A minibinder against Corynebacterium purine nucleoside phosphorylase

We start with a 64-residue minibinder that lays its first helix and fourth strand against purine nucleoside phosphorylase from Corynebacterium. Every structure and binding outcome here is computed rather than measured.

Here is the target: MGVRKVFTDRRAGNLGDHVGDDPARVKNNRDKLSALLGVDLVFMEQIHSPTVTEVTADNLASPVPATDALVTTLNNVGLVVLTADCVPVLLSDEDAGIIAAVHAGRMGARNGIIRRTVQRMEELGAVPANIHALMGAAASGEKYEVPEDMAADVESKLPGSRTTTVEGTCGIDVRAGLTRQLLSLGVRSIDADPRCTITEDNFFSYRREGATGRQAGVIWME

And here is the starting design: SDYFRTPEDREAFLKFLSYVLKARLVGAEEDKDGNIYYTFEDKNGKKTKWLVSRKTNKMTLVAQ

Backbone model:
């Protein structure tokens, strides 16, 4: 028993239902994932916001509208975050029985989605020092080029995020910024998949391909 | 199943963590239970220590 965490890649097929793919294909891929994991999945309508929503027995409908993080104390509910370059973050306090899935793009991260999610977990009884944070593959700072004014703006609210790309241009490493933020919030157990979605062909990447599919991060408590 | 961290993933995350902390990895010590303590040192000589649990594979900042 305990917390389970999974990240998918292209091999699970496209899991995003808002990217112009055939809805029947997306449903099939989602049903296969649910069957493989043995858990019902709850998706969210991600809008790059700092909005956090609690999933309870009364609101298991999927997708959860207009939110970029889900938190729950329920067992056997798979919280899902979809990405193609943004940082998927899976948070858990196993002793308290609280889990979260977070979509952390540059704007959501800058605007406090992680801070707000940890706060919500604390309100439910989590202790930051007992939280485990797992970040999945995402756009790396070496490849995630942005205009200089955007890099400065994001850095002002997400210290440690500004970097230089391999092309010598302004870049943002959202996972680096999130790591510093998690530490400042008292989260001490932090892990990440180091891979870059832009350079690794086995991931969907909007920066590389434009319109494309989504991989998922999934977290549930058994 | 849980995310399973390979030795290669751990090495890469230690390099990432070194970058984030602005510190270099200066030591690794295994205890009798198989847990590994990694020590980082910043430019001012301040040391931080990170535990990798053998049982859980979680990497945790521990008190100095």
């Amino acid at each position: 028993m305990g917390v389970r965490k999974v990240f998918t890649d292209r091999r699970a097929g496209n899991l995003g239902d808002h990217v112009g793919d055939d809805p029947a294909r997306v449903k099939n891929n989602r049903d296969k994932l649910s069957a493989l994991l043995g858990v019902d999945l709850v998706f969210m309508e991600q809008i790059h916001s700092p909005t956090v929503t609690e999933v309870t027995a009364d609101n298991l409908a999927s997708p959860v509208p207009a939110t970029d993080a889900l938190v729950t104390t329920l067992n056997n509910v798979g919280l899902v975050v979809l990405t193609a370059d943004c940082v998927p973050v899976l948070l858990s306090d196993e002793d308290a029985g609280i889990i979260a899935a977070v979509h952390a793009g540059r704007m959501g991260a800058r605007n406090g989605i992680i801070r707000r999610t940890v706060q919500r977990m604390e309100e439910l009884g989590a202790v930051p020092a007992n939280i485990h944070a797992l970040m999945g593959a995402a756009a790396s700072g070496e490849k995630y080029e942005v205009p200089e004014d955007m890099a400065a703006d994001v850095e002002s609210k997400l210290p440690g995020s500004r970097t230089t790309t391999v092309e010598g241009t302004c870049g943002i490493d959202v996972r680096a910024g999130l790591t510093r933020q998690l530490l400042s919030l008292g989260v001490r157990s932090i892990d990440a998949d180091p891979r870059c979605t832009i350079t690794e062909d086995n991931f969907f990447s909007y920066r590389r391909e434009g319109a494309t599919g989504r991989q998922a991060g999934v977290i549930w408590m058994e | 199943s849980d995310y399973f961290r390979t030795p290669e993933d751990r090495e890469a995350f230690l390099k990432f963590l070194s970058y984030v902390l602005k510190a270099r990895l200066v030591g690794a010590e295994e205890d009798k239970d198989g847990n590994i303590y990694y020590t980082f040192e910043d430019k001012n000589g301040k040391k931080t220590k990170w535990l990798v649990s053998r049982k859980t594979n979680k990497m945790t900042l521990v008190a100095q």

The binder's fourth strand pairs with the target, backbone to backbone, M59 with target I190 and L61 with target R188. Along the helix, F13 rests on target D191 and A192, F16 on target R175, and V20 on target A176 and T179. From the third strand, W50 reaches target L183. Mutations are always in the binder, and each variant is built on and compared with the current lead, initially this design.

1. F13R is predicted to improve binding. The phenylalanine lies against target D191 and A192, whereas arginine forms a salt bridge with D191, plausibly a better match for an acidic neighbor. Binder F4 also settles against target L134 and A192. This variant becomes the current lead.

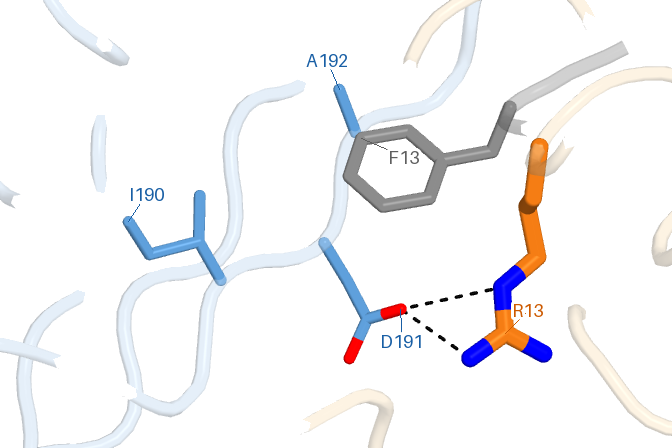
F13R beside target I190, D191 and A192, with the old side chain gray, the new one orange and target residues blue. In every panel, a dashed line is a polar contact in that particular model; the text counts only contacts that most of the models share.

2. W50Q is expected to hurt badly. Tryptophan covers the hydrophobic target L183, and with glutamine the binder has no reliable placement. A smaller, polar side chain probably cannot replace that cover, and W50 stays.

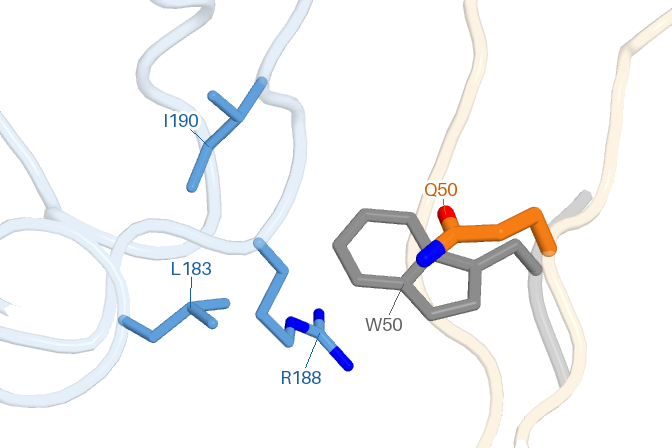
W50Q near target L183, R188 and I190.

3. W50F gives a poorer predicted binder. Phenylalanine is still aromatic, but it makes no lasting contact with target L183, and binder T60 loses its hydrogen bond to target S189. Reach appears to matter here, so the current lead keeps its tryptophan.

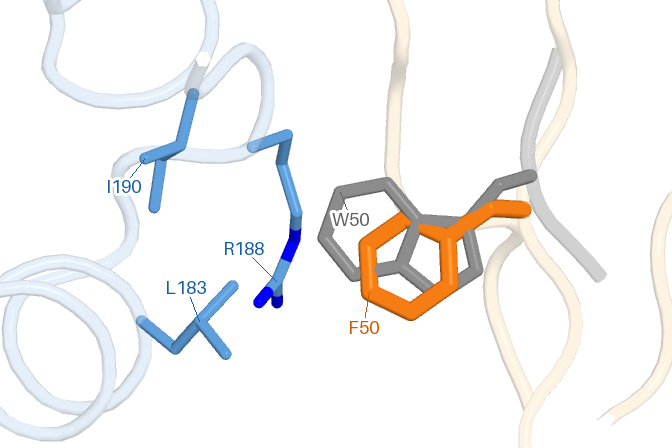
W50F near target L183, R188 and I190.

4. N57G with K58I is computed to be strongly unfavorable. In the current lead, N57 grazes target D191, while K58 leans on target H132, near the likewise positive target K5. Any relief of that repulsion fails to pay off in this pair, which is set aside. The modelled complex is uncertain, and we cannot separate the two effects.

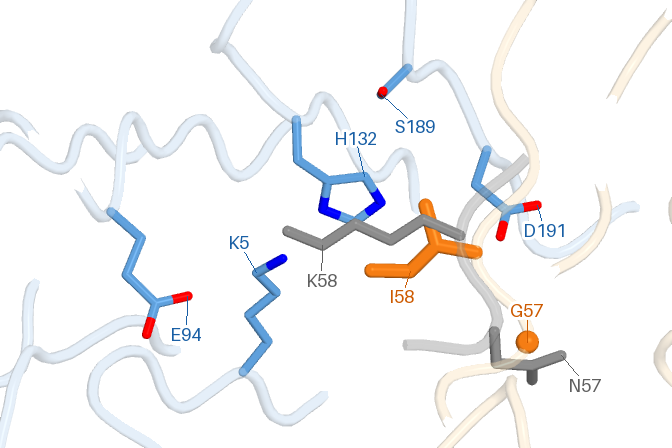
N57G and K58I with target K5, H132 and D191.

5. M59W is predicted to impair binding. M59 holds target I190 and D191 through backbone hydrogen bonds, which tryptophan could in principle also make. Its bulk may disturb the strand pairing, though the variant is not placed clearly enough to tell. Methionine remains.

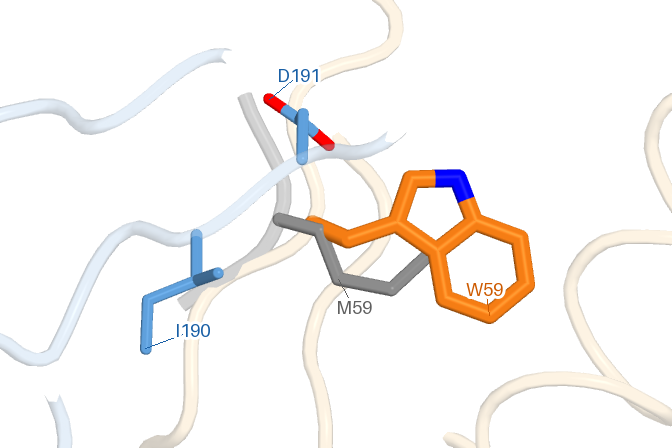
M59W beside target I190 and D191.

6. R13Q leaves predicted binding about the same. Glutamine gives up the salt bridge to target D191, but rests on target A192 and hydrogen bonds to its backbone. Meanwhile binder R10 takes over the pairing with D191, which may explain the even trade. The current lead retains R13.

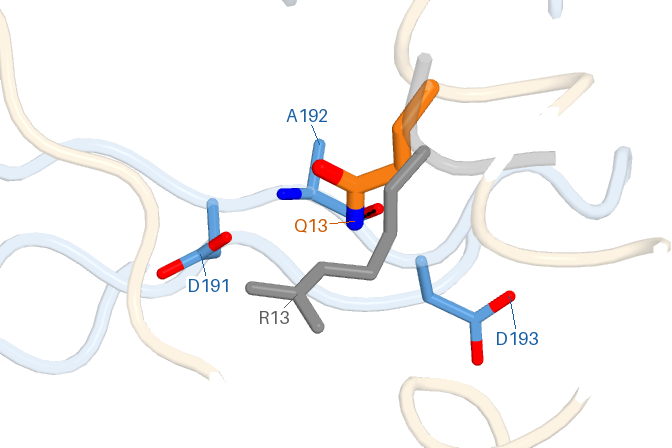
R13Q with target D191, A192 and D193.

7. Y19D is computed to be roughly neutral. The helix tyrosine hydrogen bonds to target T163 and touches target A176, while aspartate holds neither. Those contacts seem to contribute little, but with nothing gained, Y19 stays.

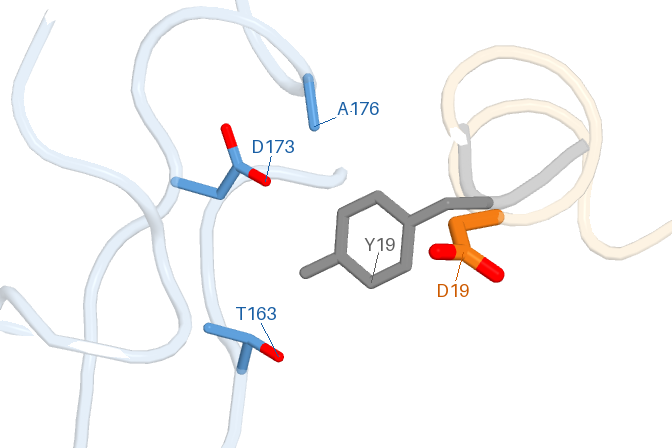
Y19D near target T163, D173 and A176.

8. Together, R13W and F16V are predicted to destabilize the complex. They remove the charge that pairs with target D191 and the ring that lies on target R175 and A192. No dependable arrangement emerges, and either loss could be responsible. Neither mutation is kept.

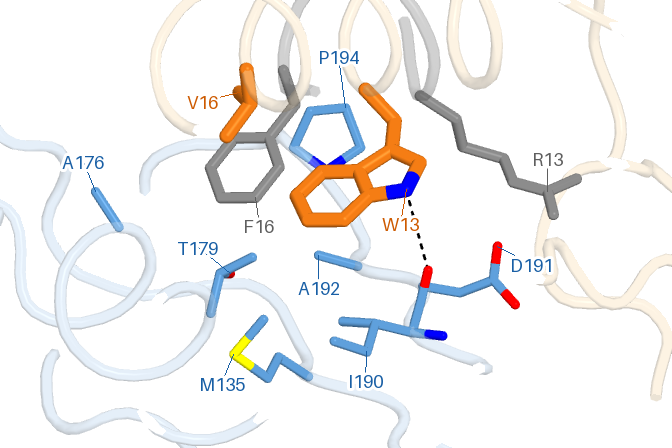
R13W and F16V with target A176, T179, D191, A192 and P194.

9. F16V alone makes a far poorer predicted binder. Without the ring against target R175 and A192, the binder's position is again unresolved. Valine is shorter and less suited to a helix, so both packing and helix stability may suffer. F16 is retained.

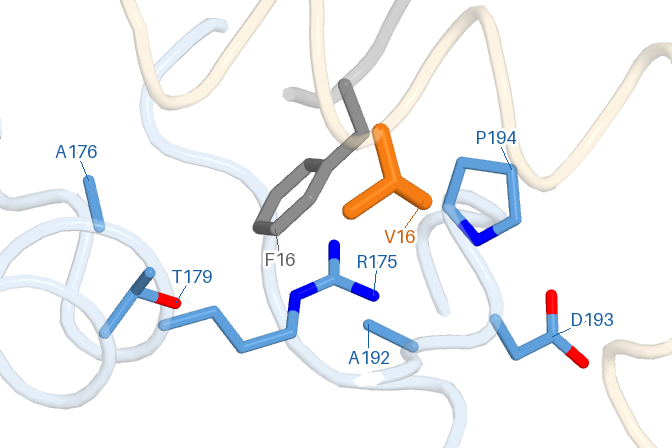
F16V among target R175, A176, A192 and P194.

10. W50E is predicted to impair binding severely, and is dropped. A charged side chain replaces the ring system on target L183, and no trustworthy complex results. Taken with glutamine and phenylalanine, this suggests that the position needs a large hydrophobic surface.

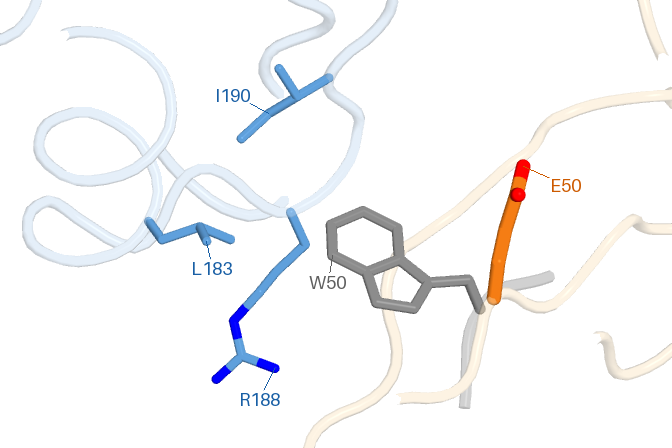
W50E near target L183, R188 and I190.

11. T60S is expected to make little difference. Serine keeps the hydroxyl group, along with the hydrogen bond and packing to target S189. Threonine's additional contact with target R188 is lost and seems dispensable. The current lead is unchanged.

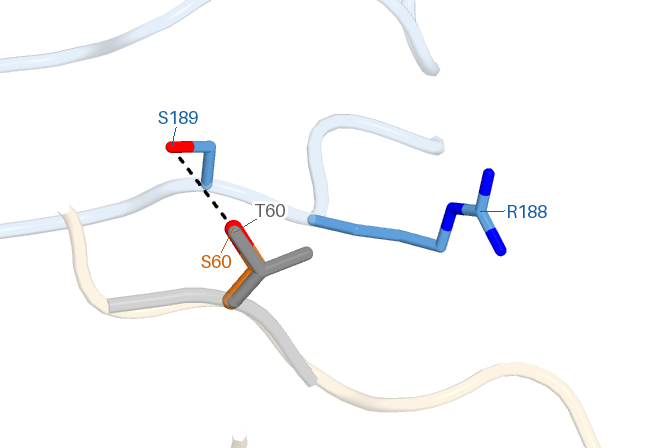
T60S beside target R188 and S189.

12. R13L with K58L is predicted to destabilize the complex greatly. Leucines replace the partners of target D191 and H132, and the binder finds no convincing seat. Losing the salt bridge may contribute, but neither mutation is tested alone. Both are left behind.

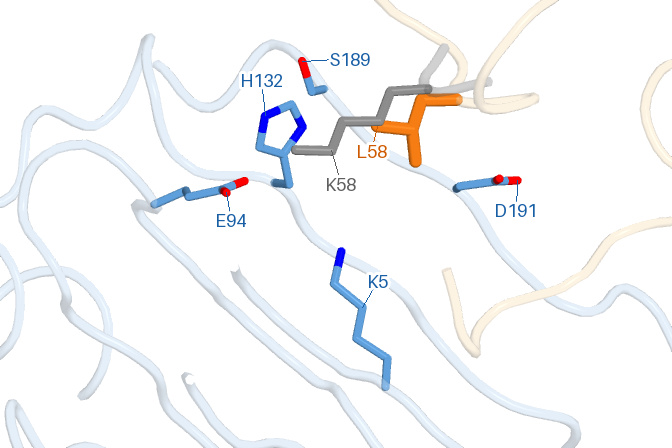
K58L with target K5, E94, H132 and D191.

13. S18A with K49I is expected to help greatly. Neither position holds a consistent contact with the target, before or after. Elsewhere, binder Y3 gains a contact with target R11 and binder F4 loses one with target A192, which hardly explains the result. Alanine suits a helix and isoleucine a strand, so the pair may steady the binder's own fold. Both enter the current lead, with neither credited alone.

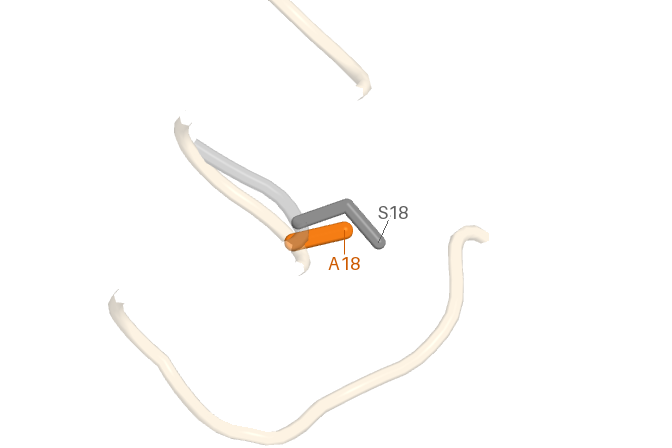
S18A, with no target residue near enough to draw.

14. D9Y is computed to be strongly favorable. The aspartate, early in the helix, has no stable partner on the target, whereas tyrosine lies against target D193. Binder Y3 trades target R11 for packing and a hydrogen bond with D193, F16 gains target A176, and Y19 leaves target D173. Removing a negative charge near the target's acidic D191 and D193 may matter as much as the new contacts. This variant is now the current lead.

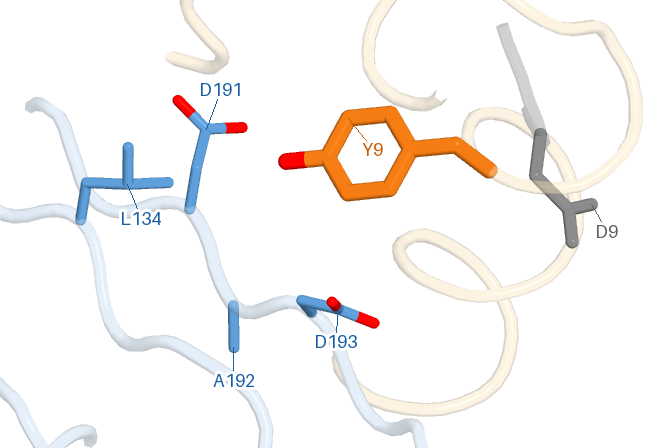
D9Y with target L134, D191, A192 and D193.

15. Combining F16V with M59Q is expected to hurt a great deal. F16 nestles among target R175, A176, A192 and P194, while valine only brushes P194. Q59 preserves the backbone bonds and adds a hydrogen bond to the backbone of target I190. Binder Y9 shifts from target D193 to P194, and Y3 and V20 lose their hydrogen bonds to target D193 and R180, respectively. Valine is the likelier cause, given its earlier effect alone, though glutamine's share is unknown. The pair is not kept.

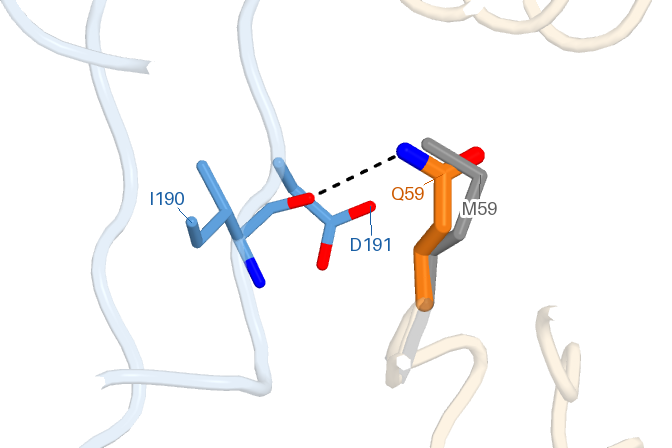
M59Q beside target I190 and D191.

16. K32E has little effect on predicted binding. Neither side chain engages the target from this loop, which presumably explains why reversing the charge is tolerated. K32 stays.

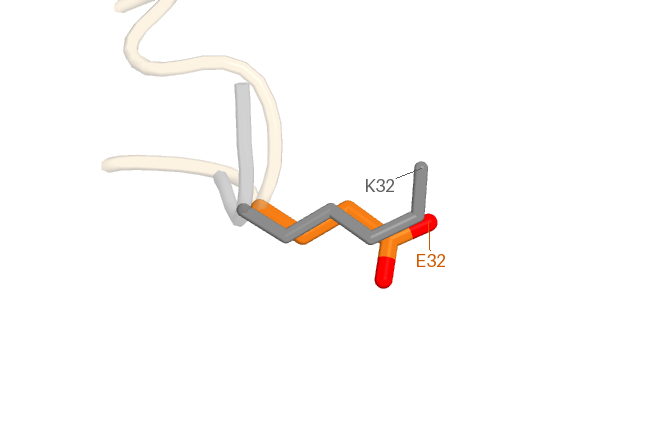
K32E, with no target residue near enough to draw.

17. K58R gives a comparable predicted binder. Arginine still leans on target H132 and adds a hydrogen bond to it, but remains a positive charge near target K5. Binder Y9 moves from target D193 to P194, Y3 loses its hydrogen bond to D193, and F16 leaves target A176. Gains and losses may cancel, and the current lead stands.

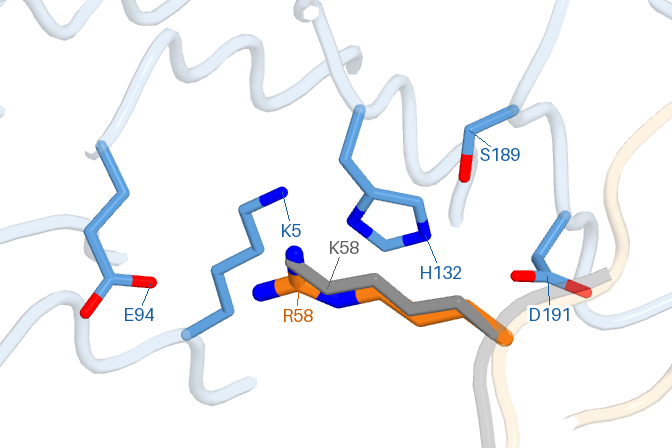
K58R with target K5, E94, H132 and D191.

The best design overall is variant 14, carrying D9Y, F13R, S18A and K49I. It is a far better predicted binder than the start, with a confidently modelled interface.

Its sequence is: SDYFRTPEYREARLKFLAYVLKARLVGAEEDKDGNIYYTFEDKNGKKTIWLVSRKTNKMTLVAQ

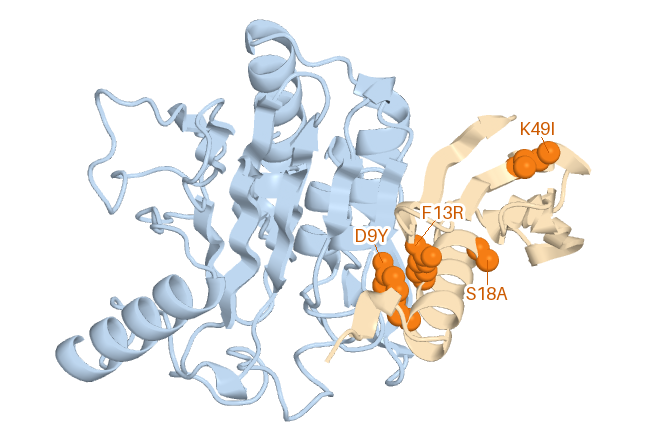
The final complex, with the target pale blue, the binder pale orange and side chains that differ from the start as orange spheres.

So what does this target want? The predictions favor a strand paired with target R188 and I190 through binder positions 61 and 59, supported by large aromatic side chains: tryptophan at 50 over target L183, and phenylalanine at 16 among target R175, A176, A192 and P194. Facing the acidic target D191 and D193, they favor arginine or glutamine at 13, and tyrosine over aspartate at 9. Position 60 accepts serine or threonine, position 58 accepts lysine or arginine, and A18 with I49 is favored away from the interface.

The predictions argue against shrinking F16, making position 50 smaller or polar, and putting tryptophan at 59. They also caution against isoleucine or leucine at 58 and tryptophan or leucine at 13, although that evidence comes only from paired mutations.